Scientist: An arginine sits between an aspartate and a phenylalanine at this site on a carrier domain-containing protein from Gammaproteobacteria. The binder is an antibody Fv.

The target is: MVNREIVMDYILSCLQDLVKNGVEIKPDSDLVNDLGLESIKVMDLLMMLEDRFDISIPINILLDVKTPAQLMETLLPWLENN

The starting design is: VH: QVQLVQSGAEVKKPGASVKVSCRASGYTFTDFRMHWVRQAPGQGLEWMGWSKPKNGATNYTQKFQGRVTLTTDTSINTAYMELSRLRPDDTAVYYCAREAIPYDPSKSDAPWGQGTLVTVSS VL: QSVLTQPPSASGSPGQSVTISCTGTSNDSRGYIIFSWYQHHPGKAPKLMIYENSYRASGVPDRFSGSKSGNTASLTVSGLQAEDEADYYCNSLPRNRRWVFGGGTKLTVL

This is the structural model for those sequences.
């Protein structure tokens, strides 16, 4: 069973590296509207996740992802099958 | 119990090669990368590279590119590190270390081998 | 080039707390995200103490704690005991699962 806390902590840590200083990052923060992530930064996030978890993530499964919590839930099947 | 048992100490002359073995037990060998790290006398830990037993992929630090070869034999659950064109400053203890998968509690251990002293001298 | 900087030594008396720092500098644009800490007693294999910045490895006493702020990781050892005297290395994986070690800190228990 995948440790959800470790997965969420990594996602939030990546976002701290990608988001401007002083912006509060929570699991329910909107990646675009609250955090201001442009598409280039979202691609950086995806690459960091693929490298960390040693997986390949099709971009189409991320189309409806708006928050770190949604991102984690979307990734779980890929981590469980790895 | 997960164990990594390395081959015994070696004494080599400059220009020779050495091949250190690391036999794994207690886990599914093909599920994890194997890393190699060395420690020269009076120095810190220095990462050399990894091998992936599942498909034979490798990644080496630039310093050792062209001199190190990391291989595995999945039939006997053993990883190997070969270092060629040895110099006296290659004298070190060489360790194998299994990569952990931290988000999986059953795979989060990070075992290391006991170390293999390689001495390179005339 | 060195990418993780640790103080070469640290010390404390039995029962006190000591904090060892590890600061990442990098030639790429991405900062260090995940840190681990290893304890290394002479003549033994290194032992993982902290992984994923702050998680204790199995069997590690809760007097060992880790944290991270930006590119700096910290290992705190409270309630110092004689057996804590060892070398401590931080480790991080900036990309491609390549390991980077700090230079190590020799912890002396006075």
């Amino acid at each position: 069973m995948v440790n959800r806390e470790i997965v969420m902590d990594y996602i939030l840590s990546c976002l701290q590296d990608l988001v401007k200083n002083g912006v509060e990052i929570k699991p329910d923060s909107d990646l675009v509207n609250d955090l201001g992530l442009e598409s280039i930064k979202v691609m950086d996030l995806l690459m960091m996740l693929e490298d960390r978890f040693d997986i390949s993530i099709p971009i189409n499964i991320l189309l409806d992802v708006k928050t770190p919590a949604q991102l984690m839930e979307t990734l779980l099947p890929w981590l469980e099958n790895n | 119990q997960v164990q990594l048992v390395q081959s015994g100490a070696e004494v080599k002359k400059p220009g020779a090669s050495v091949k250190v073995s690391c036999r794994a037990s207690g886990y599914t060998f093909t599920d994890f990368r194997m890393h190699w790290v060395r420690q020269a006398p009076g120095q810190g830990l220095e990462w050399m590279g990894w091998s992936k037993p599942k498909n034979g992929a490798t990644n080496y630090t630039q310093k050792f590119q062209g001199r190190v070869t990391l291989t595995t034999d999945t039939s006997i659950n053993t990883a190997y590190m070969e270092l060629s064109r040895l110099r006296p400053d290659d004298t070190a203890v060489y360790y194998c270390a299994r990569e952990a998968i931290p988000y999986d509690p059953s795979k989060s251990d990070a075992p290391w081998g006991q170390g293999t002293l390689v001495t390179v001298s005339s | 080039q060195s990418v993780l900087t640790q103080p070469p030594s640290a010390s404390g008396s039995p029962g006190q707390s000591v904090t060892i720092s590890c600061t990442g500098t990098s030639n790429d644009s991405r900062g260090y995200i995940i840190f681990s800490w290893y304890q290394h007693h002479p003549g033994k294999a290194p032992k993982l103490m902290i992984y994923e910045n702050s998680y204790r490895a199995s069997g590690v006493p809760d007097r060992f704690s880790g944290s991270k702020s930006g590119n700096t990781a910290s290992l705190t050892v409270s309630g110092l005991q004689a057996e804590d005297e060892a070398d401590y290395y931080c480790n991080s994986l900036p990309r491609n699962r390549r390991w980077v070690f700090g230079g190590g800190t020799k912890l002396t228990v006075l």

Colleague: Every structure and outcome here is computed rather than measured. H: and L: mark the binder's heavy and light chains, each numbered sequentially rather than by an antibody scheme. Residues without a prefix, like that arginine, R52, are the target's.

Scientist: In CDR-H3, H:Y103 rests against V2, F53 and L79 and hydrogen-bonds to N82 and the N3 backbone. Framework residue L:Y51 grazes I6. Does H:Y103T with L:Y51W sacrifice binding strength?

Colleague: Yes, predicted strength falls sharply, and no reliable pose emerges. Threonine may be too small for that hydrophobic patch, though the bulkier tryptophan could also be responsible.

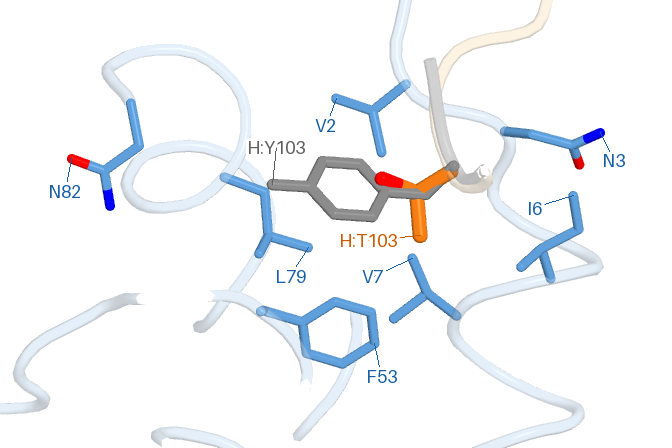
H:Y103T beside V2, F53 and L79, with the old side chain gray, the new one orange and target residues blue. Only one of the repeated predictions is pictured each time, with dashes for its possible hydrogen bonds; only those that persist from model to model count as bonds in the text.

Scientist: H:R33 in CDR-H1 forms a salt bridge with D54, L:Y55 in CDR-L2 touches I6 and hydrogen-bonds to D9, and L:L93 in CDR-L3 brushes R52. What is the effect of H:R33T, L:Y55W and L:L93R?

Colleague: Negative, as modelled. The bridge and the D9 bond disappear, although tryptophan covers E5 and I6. L:R93 also puts a positive charge against R52, so repulsion may compound the loss at D9.

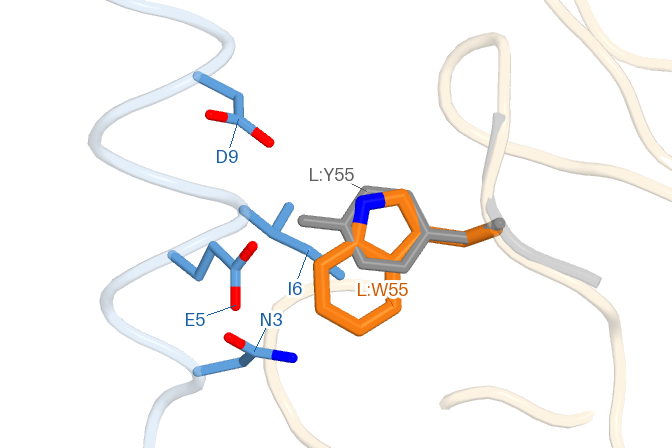
L:Y55W beside E5, I6 and D9.

Scientist: L:G31 in CDR-L1 hardly reaches D17, and L:S54 in CDR-L2 has no stable contact. Tell me whether L:G31P with L:S54K affects binding.

Colleague: It seems to: predicted binding improves, and this becomes the working design on which further mutations build. Proline lies against D17 and lysine forms a salt bridge with D9. A stiffer loop, a complementary charge or both could explain the gain.

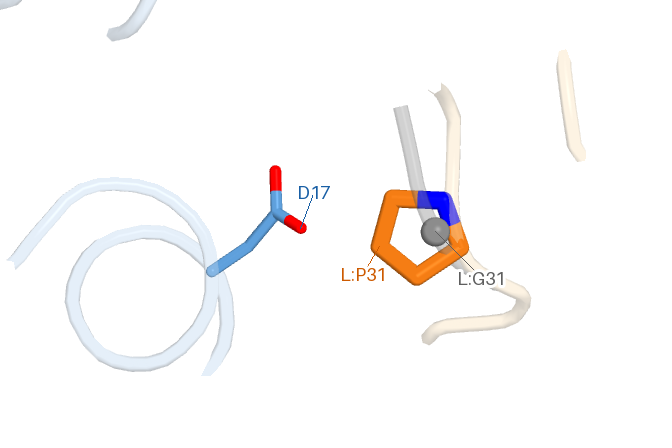
L:G31P beside D17.

Scientist: L:P31 now meets D17, while L:R97 in CDR-L3 hydrogen-bonds to the D51 and R52 backbones, close to R52's like charge. Does L:P31R with L:R97D improve affinity?

Colleague: No, predicted affinity drops. L:R31 bonds to Q16 and I25, and L:D97 pairs with R52 but sits near acidic D51. The pose shifts, and H:R33 trades D54 for D51. The charge reversal may just exchange one repulsion for another.

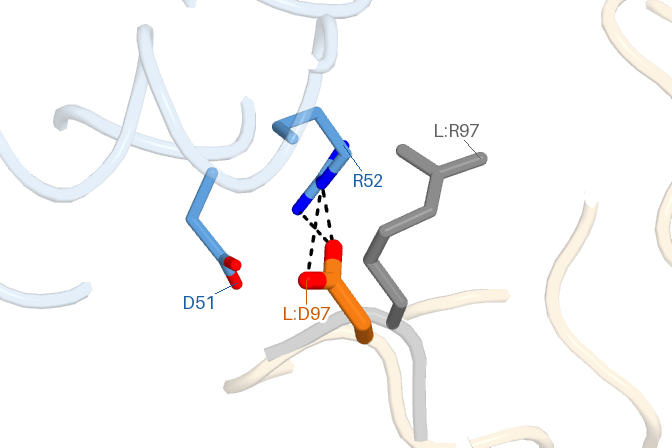
L:R97D beside D51 and R52, with the old binder laid onto the new pose.

Scientist: In the working design, L:Y55 lies along E5 and I6 and hydrogen-bonds to E5 and D9. L:N96 in CDR-L3 bonds to D51 through its backbone. Following L:Y55D and L:N96K, how does the binder compare?

Colleague: It is predicted to bind far worse. Aspartate scarcely reaches I6, and lysine scarcely reaches D51. Replacing a ring with a negative charge beside two target acids is a plausible cause, though it isn't isolated.

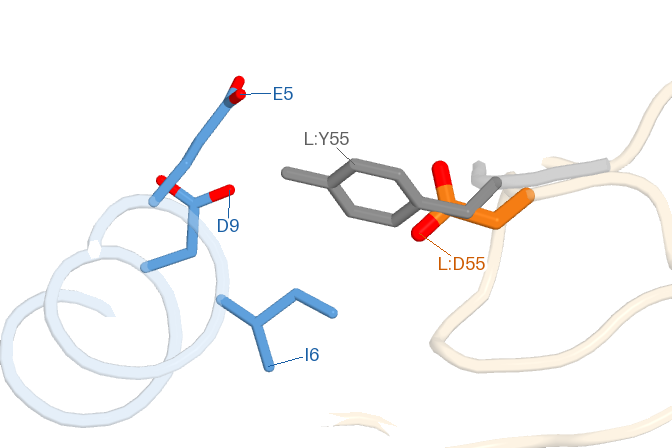
L:Y55D beside E5, I6 and D9.

Scientist: H:P102 skims I6 and R52, H:Y103 occupies its hydrophobic patch, and L:K54 pairs with D9. Where does a design with H:P102L, H:Y103H and L:K54H stand?

Colleague: Behind the working design in predicted binding. Both heavy-chain replacements keep the old contacts, but L:H54 only brushes D9. Histidine is mostly uncharged at neutral pH, so the lost salt bridge is a likely contributor.

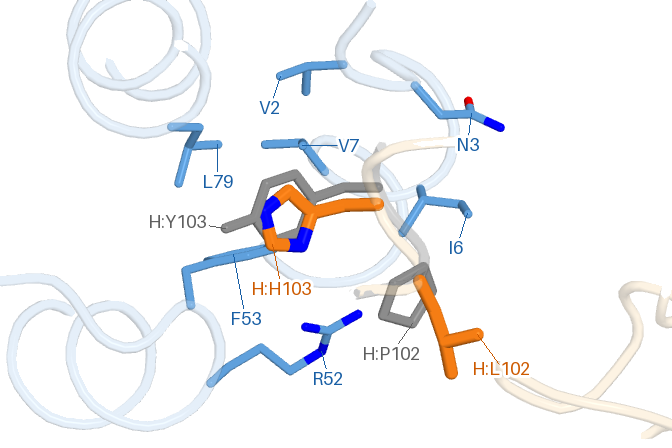
H:Y103H and H:P102L beside V2, I6, R52, F53 and L79.

Scientist: H:K52 in CDR-H2 pairs with D54, while L:K54 and L:Y55 engage D9 and its helix. Do H:K52Y, L:K54N and L:Y55K sacrifice strength?

Colleague: Yes, the predicted loss is large. The pose is too uncertain to assign new contacts, but removing two lysines that pair with target acids may take away more than the new lysine can restore.

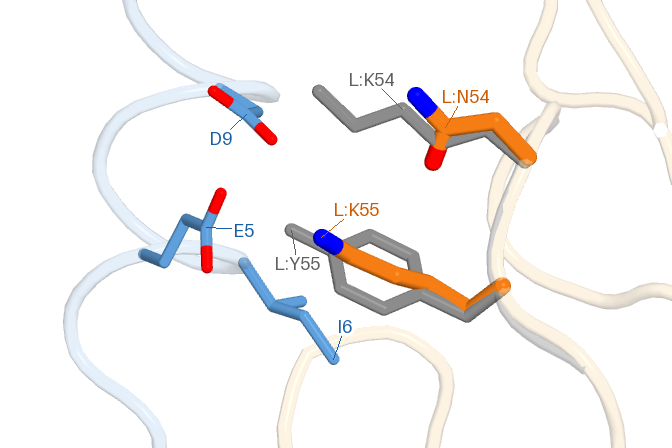
L:Y55K and L:K54N beside E5, I6 and D9, with the variant laid onto the earlier design's pose.

Scientist: Take H:Y103 on F53 and L79, L:Y55 on E5 and D9, and L:R97 on the target backbone. What do H:Y103F, L:Y55F and L:R97S do to binding?

Colleague: Negative is the prediction. H:F103 keeps the tyrosine's contacts. L:F55 still covers E5 and I6 but has no hydroxyl to bond with, and L:S97 makes no lasting contact. The missing hydrogen bonds to E5 and D9 may contribute to the drop.

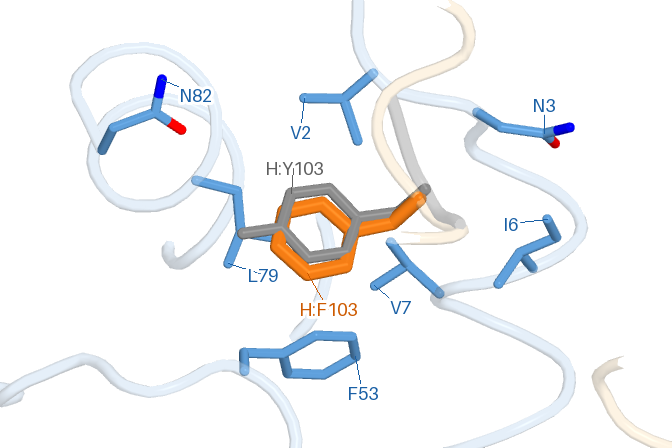
H:Y103F beside V2, N3, F53 and L79.

Scientist: H:P105 in CDR-H3 lightly touches M1 and N3, and L:R97 has its bonds to D51 and R52. Tell me whether H:P105Y with L:R97Y affects binding.

Colleague: It doesn't appear to in the prediction, so neither is kept. H:Y105 spreads over M1, V2 and N3, adding hydrogen bonds, while L:Y97 keeps the R52 backbone bond and touches D54. H:Y103 loses V2, however, so gains and losses may cancel.

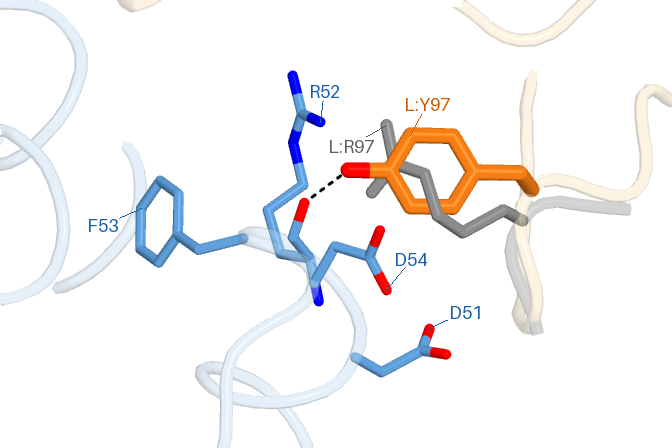
L:R97Y beside D51, R52, F53 and D54.

Scientist: With H:Y103 on its patch, H:P105 near M1 and L:Y55 bonded to E5 and D9, do H:Y103F, H:P105F and L:Y55R improve affinity?

Colleague: No, computed affinity is steady, and the working design stays. H:F103 contacts I6, F53 and L79, and H:F105 covers the target's N-terminus. L:R55 forms salt bridges with E5 and D9 while still touching I6, so arginine may do much of the tyrosine's job.

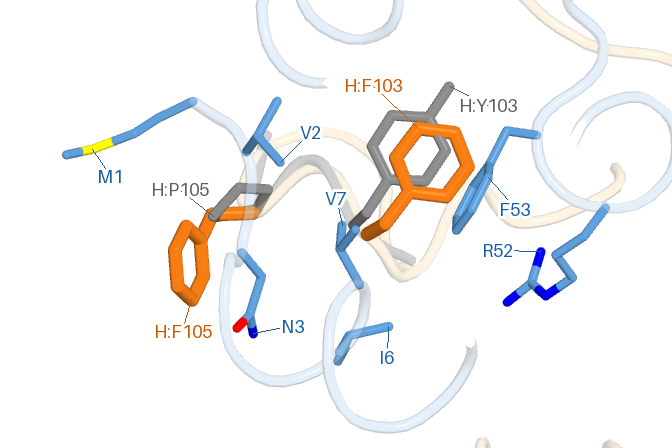
H:Y103F and H:P105F beside M1, V2, N3, I6 and F53.

Scientist: L:I34 in CDR-L1 sits against Y10 and R52, L:E52 in CDR-L2 touches I6 and pairs with R52, and L:L93 grazes R52. How does the binder compare after L:I34E, L:E52R and L:L93I?

Colleague: It is expected to bind worse. L:E34 takes over the R52 bridge and bonds to Y10, L:R52 leans on Y10, and L:I93 remains marginal. L:K54 loses its D9 bridge, which suggests that relocating the acid disturbs neighbouring contacts.

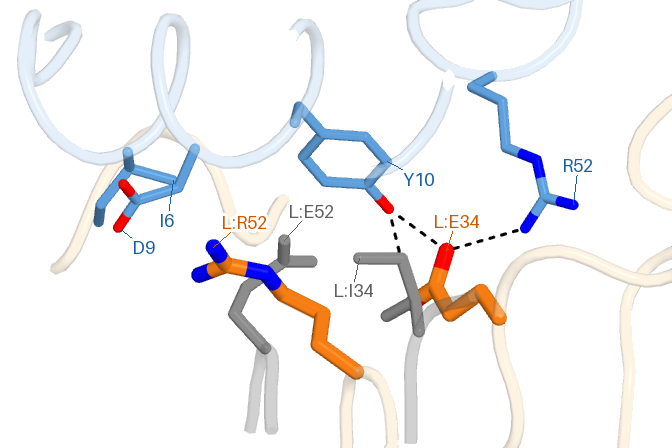
L:E52R and L:I34E beside I6, D9, Y10 and R52.

Scientist: L:I33 nestles against Y10 and C14, next to L:I34 on Y10 and R52. Where does L:I33F with L:I34Y stand against the working design?

Colleague: Behind it, by prediction. Tyrosine reaches Y10, S13 and R52, but phenylalanine finds no stable contact. L:P31 also leaves D17, and L:E52 leaves I6. The pair of rings may be too bulky for the loop to sit as before.

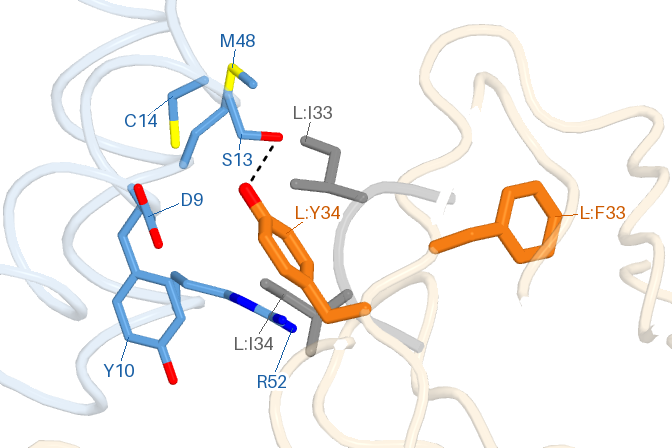
L:I34Y and L:I33F beside Y10, S13, C14 and R52.

Scientist: H:Y103 covers V2, F53 and L79, and L:R97 bonds to the D51 and R52 backbones. Does H:Y103R with L:R97S sacrifice strength?

Colleague: No, predicted strength is preserved, though neither mutation is kept. H:R103 lies on F53 and L79, retains the N3 backbone bond and adds a bond to the F53 backbone, while L:S97 merely grazes D51. Arginine's long side chain can apparently stand in for a ring here.

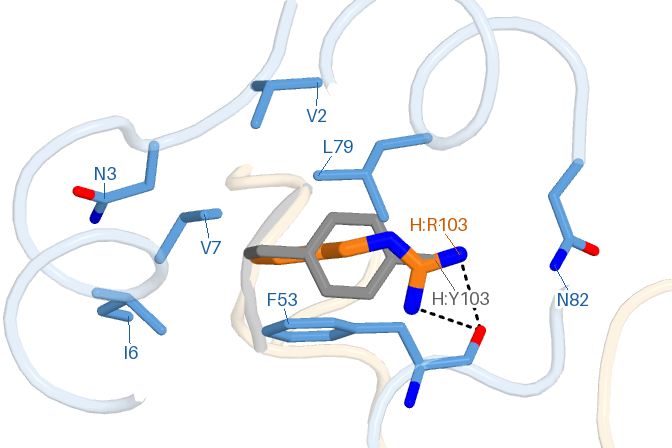
H:Y103R beside N3, F53 and L79.

Scientist: Take L:I33 and L:I34 on Y10, plus L:Y55 on E5, I6 and D9. What is the effect of L:I33F, L:I34V and L:Y55A?

Colleague: Negative, in the model. L:F33 and L:A55 have no lasting contacts, and L:V34 only skims R52. L:Y32 picks up Y10 and S13, apparently too little to replace the lost packing and hydrogen bonds.

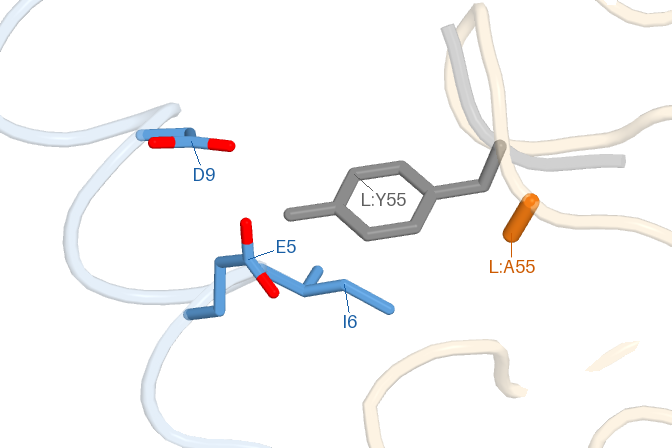
L:Y55A beside E5, I6 and D9.

Scientist: H:Y103 sits on its hydrophobic patch, and L:Y55 spans E5, I6 and D9. Tell me whether H:Y103F with L:Y55N affects binding.

Colleague: It seems to: predicted binding weakens greatly, leaving no trustworthy pose to read contacts from. H:F103 holds the patch in other designs, so suspicion falls on asparagine, which may be too short to cover I6 and reach both acids.

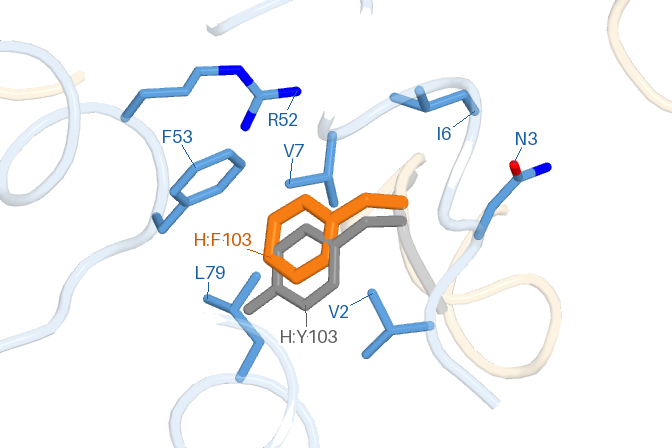
H:Y103F beside V2, I6, F53 and L79.

Scientist: H:R33 pairs with D54, and L:L93 lightly touches R52. Does H:R33N with L:L93T improve affinity?

Colleague: No, expected affinity is steady, and the working design stays. Neither new residue holds a stable contact. The H:R33 bridge looks dispensable, perhaps because H:K52 also pairs with D54.

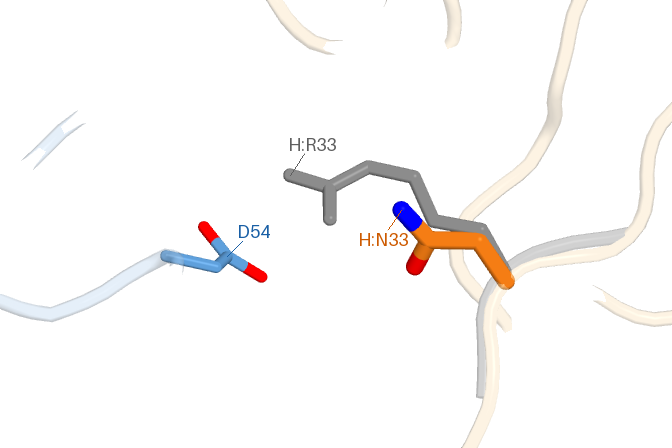
H:R33N beside D54.

Scientist: L:I34 rests on Y10 and R52, L:L93 brushes R52, and the L:N96 backbone bonds to D51. Following L:I34P, L:L93Q and L:N96K, how does the binder compare?

Colleague: It is predicted to bind better, and all three are kept. L:P34 lies against R52, L:Q93 hydrogen-bonds to it, and L:K96 retains the D51 bond. L:I33 leaves Y10 and C14, while L:R30 gains D17, L:P31 gains Q16 and L:Y32 gains C14. A neutral polar partner for R52 and a reseated CDR-L1 may both help, but no single mutation can be credited.

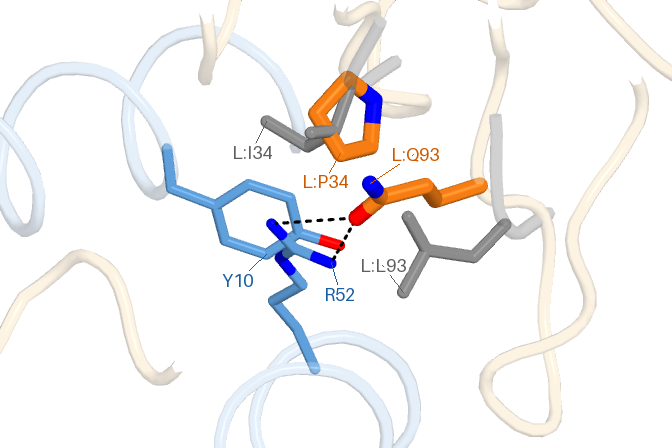
L:I34P and L:L93Q beside Y10 and R52.

Scientist: Which design is best overall?

Colleague: That one, carrying L:G31P, L:I34P, L:S54K, L:L93Q and L:N96K. It is predicted to bind far better than the start, with a confidently modelled interface.

Its sequence is: VH: QVQLVQSGAEVKKPGASVKVSCRASGYTFTDFRMHWVRQAPGQGLEWMGWSKPKNGATNYTQKFQGRVTLTTDTSINTAYMELSRLRPDDTAVYYCAREAIPYDPSKSDAPWGQGTLVTVSS VL: QSVLTQPPSASGSPGQSVTISCTGTSNDSRPYIPFSWYQHHPGKAPKLMIYENKYRASGVPDRFSGSKSGNTASLTVSGLQAEDEADYYCNSQPRKRRWVFGGGTKLTVL

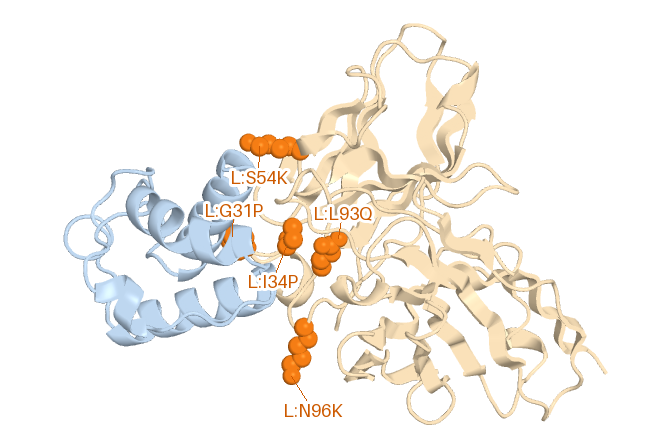
The whole final complex, with the target pale blue, the binder pale orange and side chains that differ from the start as orange spheres.

Scientist: What does this target want from a binder?

Colleague: The predictions favor surrounding R52 with an acid at L:E52, a neutral hydrogen-bond partner at L:Q93 and compact packing at L:P34. They favor positive charges opposite the target's acids, with L:K54 at D9, H:K52 at D54 and L:R30 at D17, while L:P31 and L:Y32 lie along the helix from C14 to D17.

The H:Y103 position suits a ring or long side chain that covers F53 and L79. The L:Y55 position suits one that both touches I6 and bonds to the nearby acids, as tyrosine and apparently arginine can.

Because the mutations come in groups, the cautions are inferences: avoid short side chains at those two positions, phenylalanine in place of L:I33, arginine in place of L:E52 or L:Q93, and acids facing E5, D9 or D51.